The target was large ribosomal subunit protein uL18 from Candidatus Berkelbacteria, or possibly one domain of it.

Target sequence: MTALERRMRIKTKLRHTVVGDAKRPRLTVFRSLNQVYAQLIDDATGKTLVAANSLKSSGSLSLKAKAVGTEIAKLAKDAKISTAVFDRAGFAYSGAVKALCEAAREAGLKI

Starting nanobody, numbered sequentially along the chain: DVQLVESGGGLVQPGGSLRLSCAASESIAGINVMAWYRQGPGEQRELVAVIFRRGNTMYADSVKGRFTISRDNAKNMVYLLMSNLRPEDTAVYYCNRGDRRPWGQGTQVTVSS

This is the structural model for those sequences.
Amino acid sequence: MTALERRMRIKTKLRHTVVGDAKRPRLTVFRSLNQVYAQLIDDATGKTLVAANSLKSSGSLSLKAKAVGTEIAKLAKDAKISTAVFDRAGFAYSGAVKALCEAAREAGLKI
Amino acid sequence: DVQLVESGGGLVQPGGSLRLSCAASESIAGINVMAWYRQGPGEQRELVAVIFRRGNTMYADSVKGRFTISRDNAKNMVYLLMSNLRPEDTAVYYCNRGDRRPWGQGTQVTVSS
């Protein structure tokens, strides 16, 4: 059991926390002023199953987010992952975060 | 306000190692995102590494496999262990809660023979 899982065993905390596993991993995102990052995480093992970022992309943050969303969905498909649960990680669901999630959904990842 | 103070920088030869420290004035246990950034001469500040409250990490491609970010919630510390340093890693390194003002003073890392 991971440290996170031990801390979250309290029933009330579990209701407020997004948890992923190998079949339905947690899609988490990070954005900076210039770049976007995404990961699919198996919280049962703590492993990152697939990851993508915008470091070699150009254009607006929104265009970078769309590209990362499409790429993470393709990597997921190659890894036999068809569904995910979204974790905002403290970012608002708007702008680049929303664009990433919608692009992943359009590319076939069920979120 | 959480104040973050960076330390541990210095002059190191290529291939060397350093551990940077980020001391927080308050508990970091509830902070979702802690990150290291760097700014090289004449460059924009760029993300280096991220650690989330739940322990997952993200790295810039240029440092992946060489740098390790960690957090110690009991000590209110975030660390960046840098190994196999290269001249390109020369920069002022900053600790931050994810592109949030104000920025600290940073700590200078210089990789030179």
């Amino acid at each position: 059991m991971t440290a996170l899982e031990r801390r979250m065993r309290i029933k009330t905390k579990l209701r407020h926390t997004v948890v992923g596993d190998a079949k339905r991993p947690r899609l988490t995102v990070f954005r900076s002023l210039n770049q976007v990052y995404a990961q699919l995480i198996d919280d049962a093992t703590g492993k990152t199953l697939v990851a993508a970022n915008s470091l070699k992309s150009s254009g607006s943050l929104s265009l970078k987010a769309k590209a990362v969303g499409t790429e993470i969905a393709k990597l997921a498909k190659d890894a036999k992952i068809s569904t995910a649960v979204f974790d905002r990680a403290g970012f608002a669901y708007s702008g680049a975060v929303k664009a990433l999630c919608e692009a992943a959904r359009e590319a076939g990842l069920k979120i | 306000d959480v104040q973050l103070v960076e330390s541990g920088g210095g002059l190191v030869q290529p291939g060397g190692s350093l551990r940077l420290s980020c001391a927080a004035s308050e508990s970091i246990a509830g902070i979702n995102v802690m990150a290291w950034y760097r700014q090289g001469p004449g460059e924009q500040r760029e993300l280096v590494a991220v650690i989330f409250r739940r322990g997952n990490t993200m790295y810039a491609d240029s440092v992946k496999g060489r740098f390790t970010i960690s957090r110690d919630n009991a000590k209110n510390m975030v660390y960046l262990l840098m190994s196999n340093l290269r001249p390109e890693d020369t920069a002022v390194y900053y600790c931050n809660r994810g592109d949030r003002r104000p920025w600290g003073q940073g700590t200078q890392v210089t990789v030179s023979s």

All structures and outcomes here were computed: each verdict came from a prediction of the complex, with nothing measured in an assay.

The first candidate changed the binder's Phe52 to Ile. This CDR2 residue had packed against the target's Phe30, on a strand, and Ala89, in a loop. With Ile in place, the binder was predicted to bind far worse than the starting design, which remained the current lead. No reliable pose emerged. A smaller aliphatic side chain probably could not cover the surface that the flat ring had covered.

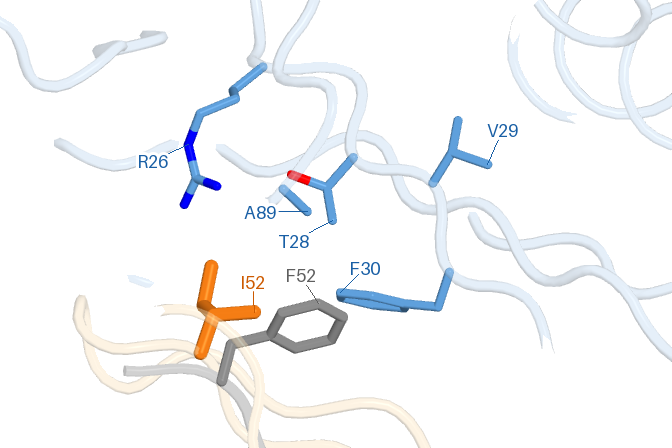
Phe52 to Ile near the target's Phe30 and Ala89, with the old side chain gray, the new one orange and target residues blue. Here and below, any dashes link polar atoms that lie close in one sampled model; the text counts only contacts that most of the models share.

The next candidate combined Arg54 to Glu in CDR2 with Asp99 to Val in CDR3. Arg54 had formed salt bridges with the target's Asp43 and Asp87, hydrogen-bonded to the Val18 backbone and lain against the like-charged Arg26. Asp99 had touched the target's Ser32 and hydrogen-bonded to its Leu33 backbone. Predicted binding strength fell far below the current lead's, and the placement was uncertain. Glu may have been repelled by the aspartates, while Val lacked a hydrogen-bonding side chain.

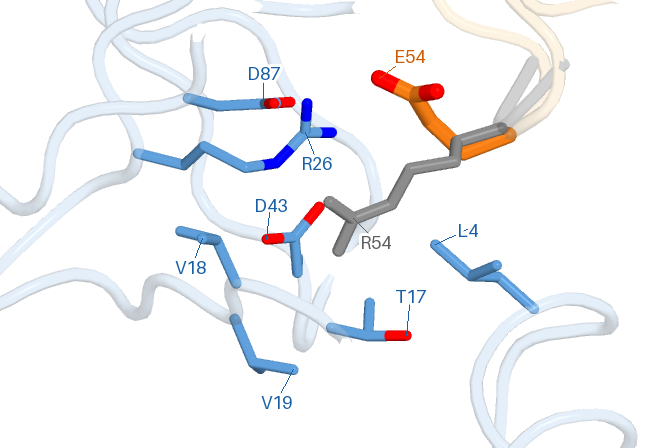
Arg54 to Glu among the target's Val18, Arg26, Asp43 and Asp87.

Met58 to Thr altered a CDR2 side chain that had stretched across the target's strands, from Thr28, Val29 and Phe30 to Tyr37, Ala38 and Gln39. The computed verdict was much weaker binding, without a dependable pose. Thr was probably too short and polar to cover this patch.

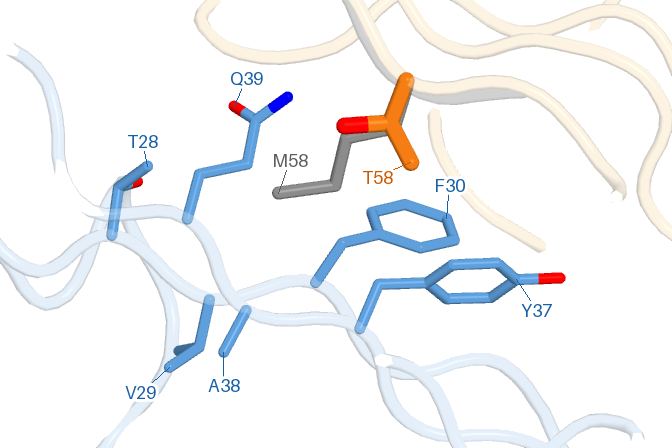
Met58 to Thr beside the target's Phe30, Tyr37 and Gln39.

Ala29 to Phe in CDR1 came with Arg54 to Gln. Ala29 had made no lasting contact, whereas Arg54 had sat between the target's aspartates and Arg26. With both included, the binder was expected to outbind the current lead by a wide margin, and it took over. Gln54 still lay against Arg26 and hydrogen-bonded to the Val18 backbone and Asp87, while Phe29 found no steady partner. The binder's Asn32 gained the target's Ala89 and Gly90, and its framework Tyr37 hydrogen-bonded to the target's Ser32, although Met58 covered less surface. Removing a positive charge beside Arg26 may have helped, but neither change was tested alone.

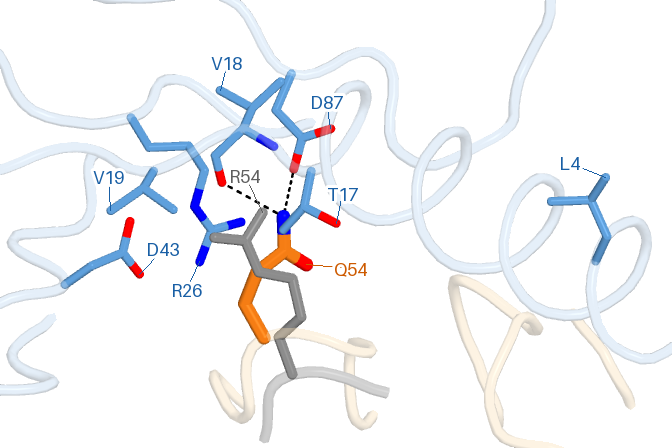
Arg54 to Gln near the target's Val18, Arg26, Asp43 and Asp87.

Asn32 to Gly and Val33 to Leu changed CDR1 neighbors that had rested on the target's Ala89 and Gly90, and on its Phe30, respectively. Modeling suggested a large loss of affinity and left the pose unresolved. Gly may have given up packing and loosened the loop, or Leu may have crowded Phe30.

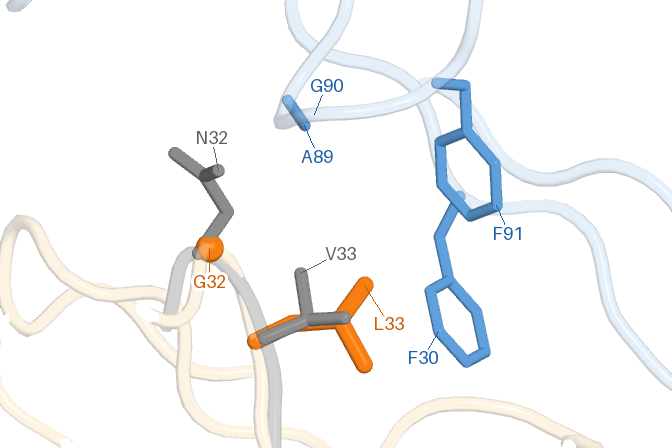
Asn32 to Gly and Val33 to Leu near the target's Phe30, Ala89 and Gly90.

Met58 to Ala was paired with Arg100 to Ser in CDR3. Met58 had covered the target's Phe30, Tyr37 and Gln39; Arg100 had no regular partner. This binder was predicted to bind much worse, with no trustworthy placement. Given the earlier Thr result, shortening position 58 was the likelier cause.

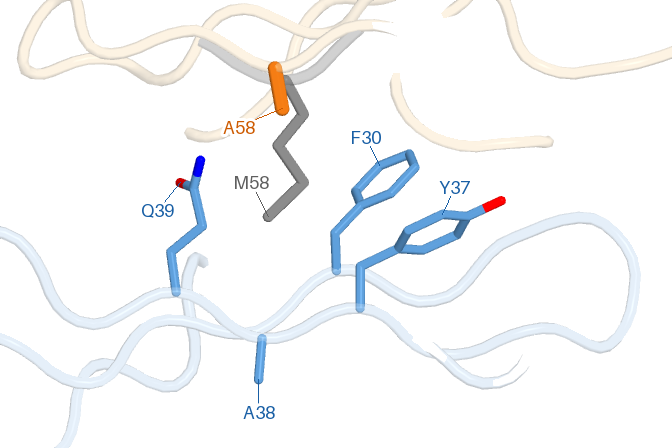
Met58 to Ala beside the target's Phe30, Tyr37 and Gln39.

Another candidate carried Asn56 to Lys in CDR2 and Arg100 to His. Asn56 had hydrogen-bonded to the target's Arg26 and Gln39 and leaned on Ile41, while Arg100 had made no steady contact. Computed binding strength was far lower than the current lead's, and no clear pose formed. Lys plausibly disrupted those bonds and brought a positive charge too near Arg26.

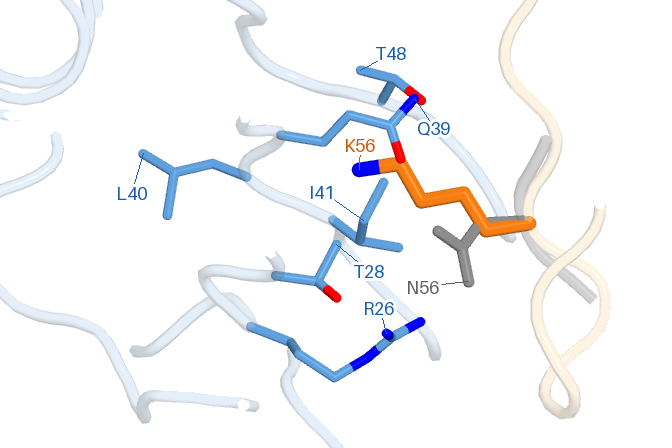
Asn56 to Lys near the target's Arg26, Gln39 and Ile41.

Arg53 to Trp in CDR2 accompanied Gly98 to His in CDR3. Arg53 had only grazed the target's Leu14 and Thr17, and Gly98 its Phe30, Arg31 and Ser32. The predicted verdict was a steep decline, with the pose in doubt. Light contact need not mean spare room, and either ring may have been too bulky.

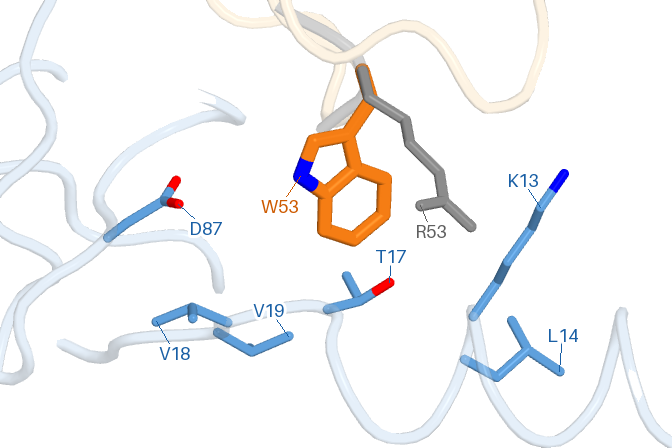
Arg53 to Trp near the target's Lys13, Leu14 and Thr17.

Asn32 to Leu and Phe52 to Leu replaced residues that had both touched the target's Ala89, with Asn32 also reaching Gly90, and Phe52 reaching Thr28 and Phe30. Carrying these, the binder was expected to fall far short of the current lead. It could not be placed reliably. As with Ile earlier, losing the ring at 52 was a likely contributor.

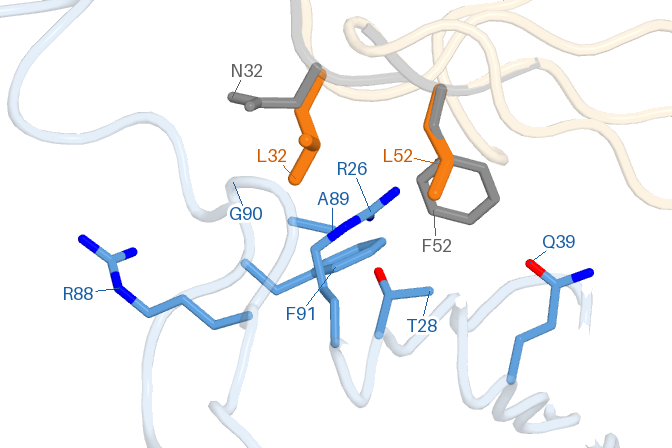
Asn32 to Leu and Phe52 to Leu near the target's Thr28, Ala89 and Gly90.

Phe52 to Gly removed the side chain lying on the target's Thr28, Phe30 and Ala89, and Arg100 to Lys altered a residue without steady contacts. Modeling indicated a severe drop in affinity and gave no convincing pose. A gap at 52 seemed a better explanation than the mild exchange at 100.

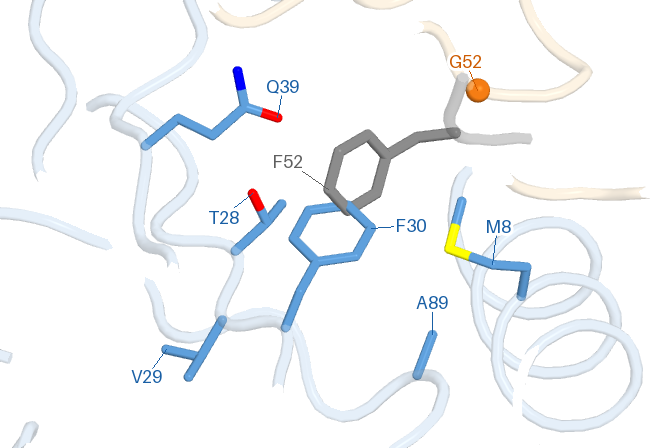
Phe52 to Gly beside the target's Thr28, Phe30 and Ala89.

Val50 to Ala and Gln54 to Met both lay in CDR2. Val50 had packed on the target's Phe30; Gln54 had touched Arg26 and hydrogen-bonded to Asp87 and the Val18 backbone. The binder was predicted to bind about as well as the current lead, which was kept. Ala50 only brushed Phe30, Met54 lay against Thr17 and Arg26, and Phe52 lost Ala89. New packing may have offset the losses, suggesting that hydrogen bonds at 54 were not essential.

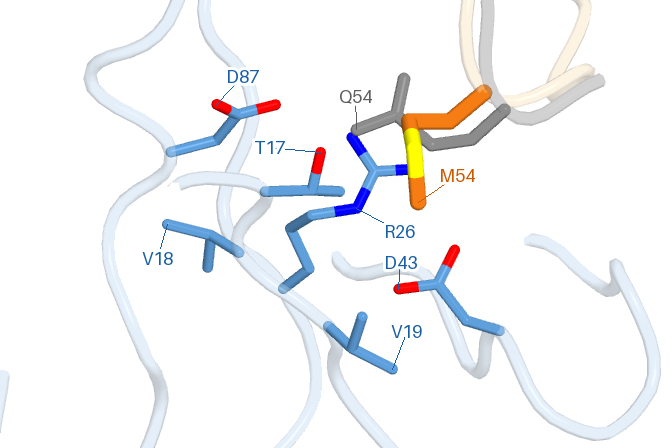
Gln54 to Met near the target's Thr17, Arg26 and Asp87.

Asn32 to Thr was then tried with Phe52 to Leu. Asn32 had rested on the target's Ala89 and Gly90, and Phe52 on Thr28, Phe30 and Ala89. Predicted binding strength was far below the current lead's, with no settled pose. The missing ring was again the suspect, so Thr32 itself could not be judged.

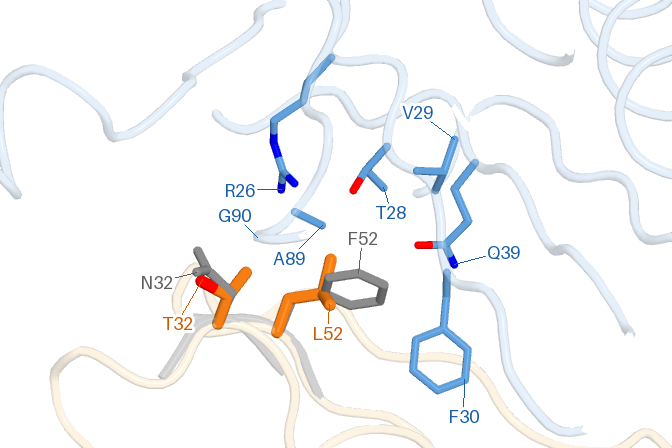
Asn32 to Thr and Phe52 to Leu near the target's Phe30, Ala89 and Gly90.

Arg53 to Asp and Gln54 to Leu replaced a residue skimming the target's Leu14 and Thr17 and one contacting Val18, Arg26 and Asp87. The computed verdict was weaker binding. Asp53 formed a salt bridge with the target's Arg15, on which Leu54 also packed, but the old contacts at 54 vanished and Asp99 stopped packing on Leu33. The new salt bridge apparently did not repay those losses.

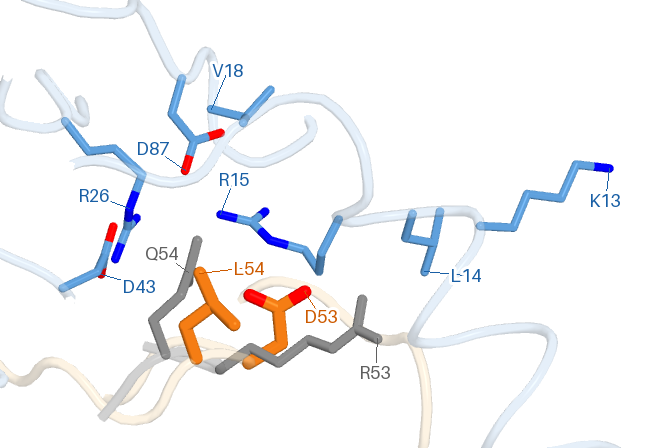
Arg53 to Asp and Gln54 to Leu near the target's Arg15, Arg26 and Asp87.

Met58 to Ile came alone, at the position covering the target's Phe30, Tyr37 and Gln39. With Ile included, the binder was expected to outbind the current lead, and it became the new one. Its partners were unchanged, so contacts did not explain the gain. Ile may have supplied the nonpolar bulk that Thr and Ala lacked, with less flexibility than Met.

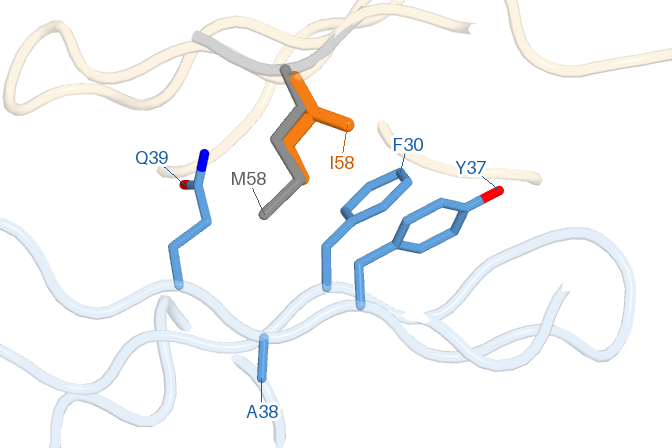
Met58 to Ile against the target's Phe30, Tyr37 and Gln39.

Arg53 to Trp returned alongside Asn56 to Asp. In the current lead, Arg53 had hydrogen-bonded to the target's Thr17, while Asn56 had bonded to Arg26 and Gln39 and touched Ile41. Modeling suggested that much affinity was lost. The binder shifted, with Trp53 on the target's Lys13 and Asp56 still on Ile41, now salt-bridged to Arg26. Losing the bonds to Thr17 and Gln39, or accommodating Trp, may have outweighed the charge pairing.

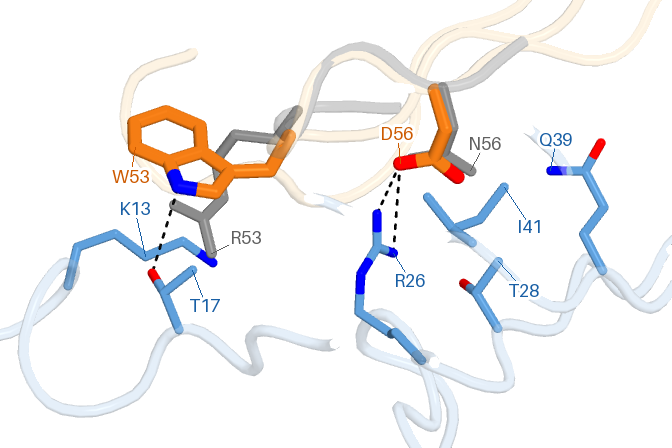
Arg53 to Trp and Asn56 to Asp near the target's Lys13, Thr17, Arg26 and Gln39.

Phe29 to Leu was combined with Gly98 to Leu. Phe29 had by now settled on Lys13 in the target's helix, and Gly98 had lightly touched Phe30, Arg31 and Ser32. The binder was predicted to bind far worse and had no reliable pose. Leu98, like His, may have been too large, though the loss of the ring at 29 could also have mattered.

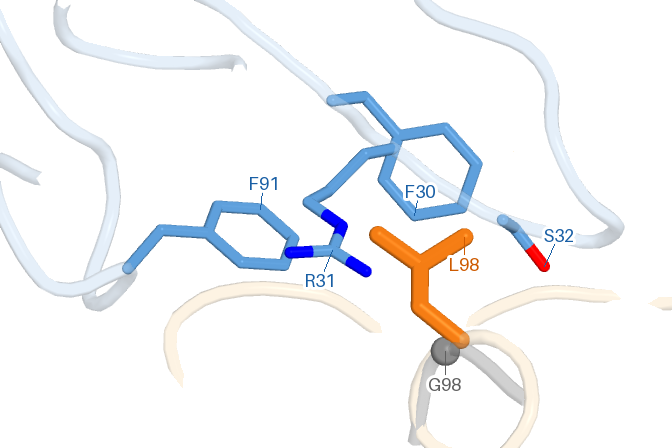
Gly98 to Leu near the target's Phe30, Arg31 and Ser32.

Asn56 to Phe and Asp99 to Gly replaced polar side chains. Asn56 had hydrogen-bonded to the target's Arg26 and Gln39; Asp99 had touched Ser32 and Leu33 and bonded to the latter's backbone. Computed binding strength dropped far below the current lead's, leaving the placement unclear. Neither new side chain could form hydrogen bonds, which probably contributed.

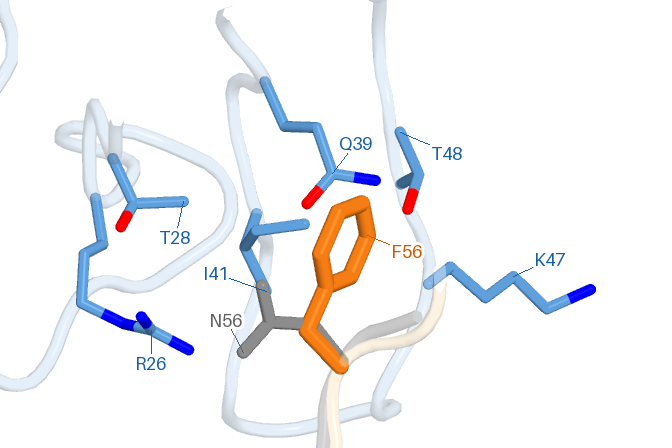
Asn56 to Phe among the target's Arg26, Gln39 and Ile41.

Asn32 to Phe came with Gly98 to Ala. Asn32 had lain on the target's Ala89 and Gly90, and Gly98 had skimmed Phe30, Arg31 and Ser32. The predicted verdict was improved binding, and both changes were kept. Phe32 retained the same partners, while Ala98 packed on the target's Phe30 and Phe91. The binder's Phe29 moved from Lys13 to Leu14, Arg53 hydrogen-bonded to the Lys13 backbone, and Asp99 bonded to Ser32. A methyl group may have filled a space too tight for Leu or His, and the ring may have covered the target's loop better, but the credit could not be divided.

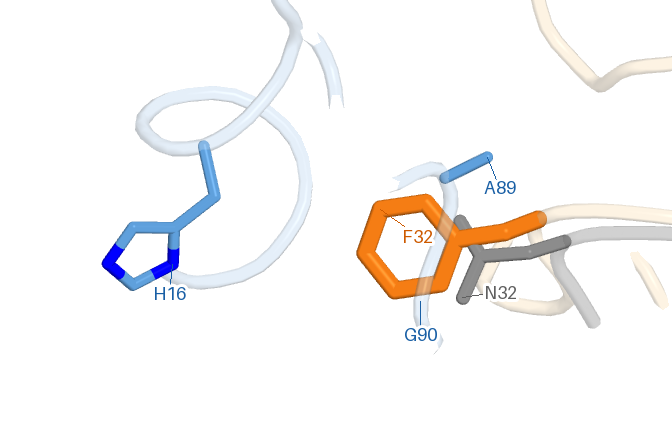
Asn32 to Phe near the target's His16, Ala89 and Gly90.

That candidate was the best overall, carrying Ala29 to Phe, Asn32 to Phe, Arg54 to Gln, Met58 to Ile and Gly98 to Ala. Its modeled interface was confident, and it was predicted to bind far better than the start.

Final sequence: DVQLVESGGGLVQPGGSLRLSCAASESIFGIFVMAWYRQGPGEQRELVAVIFRQGNTIYADSVKGRFTISRDNAKNMVYLLMSNLRPEDTAVYYCNRADRRPWGQGTQVTVSS

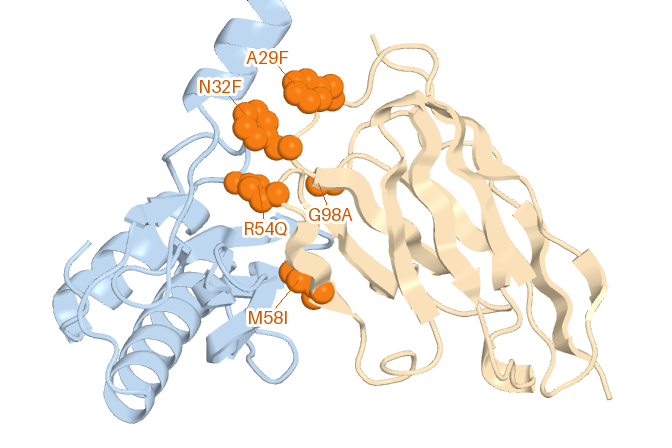
The whole final complex, with the target pale blue, the binder pale orange and side chains differing from the start as orange spheres.

Overall, the predictions favored nonpolar cover for the target's strands around Phe30 and Tyr37, supplied by the binder's Val33, Leu47, Val50, Phe52 and Ile58. Every replacement of Phe52 fared badly, and position 58 preferred a sizable hydrophobic side chain, with Ile ahead of Met. Beside this core, the best design placed Phe32 on the target's Ala89 and Gly90, a small Ala98 against Phe30 and Phe91, and Phe29 on the helix at Ile10 and Leu14.

Around the rim, they favored Arg53 bonding to the target's Lys13 backbone and Thr17, a neutral Gln or Met at 54 beside Arg26, Asn56 bonding to Arg26 and Gln39, and Asp99 at Ser32 and Leu33. The binder's Thr57 backbone and Tyr37 added hydrogen bonds to Gln39 and Ser32, respectively. The predictions argued against losing the ring at 52 or shortening 58 and, less firmly because those changes came in pairs, against Trp at 53, large side chains at 98, replacing Asn56 or Asp99, and trading established hydrogen bonds for a new salt bridge.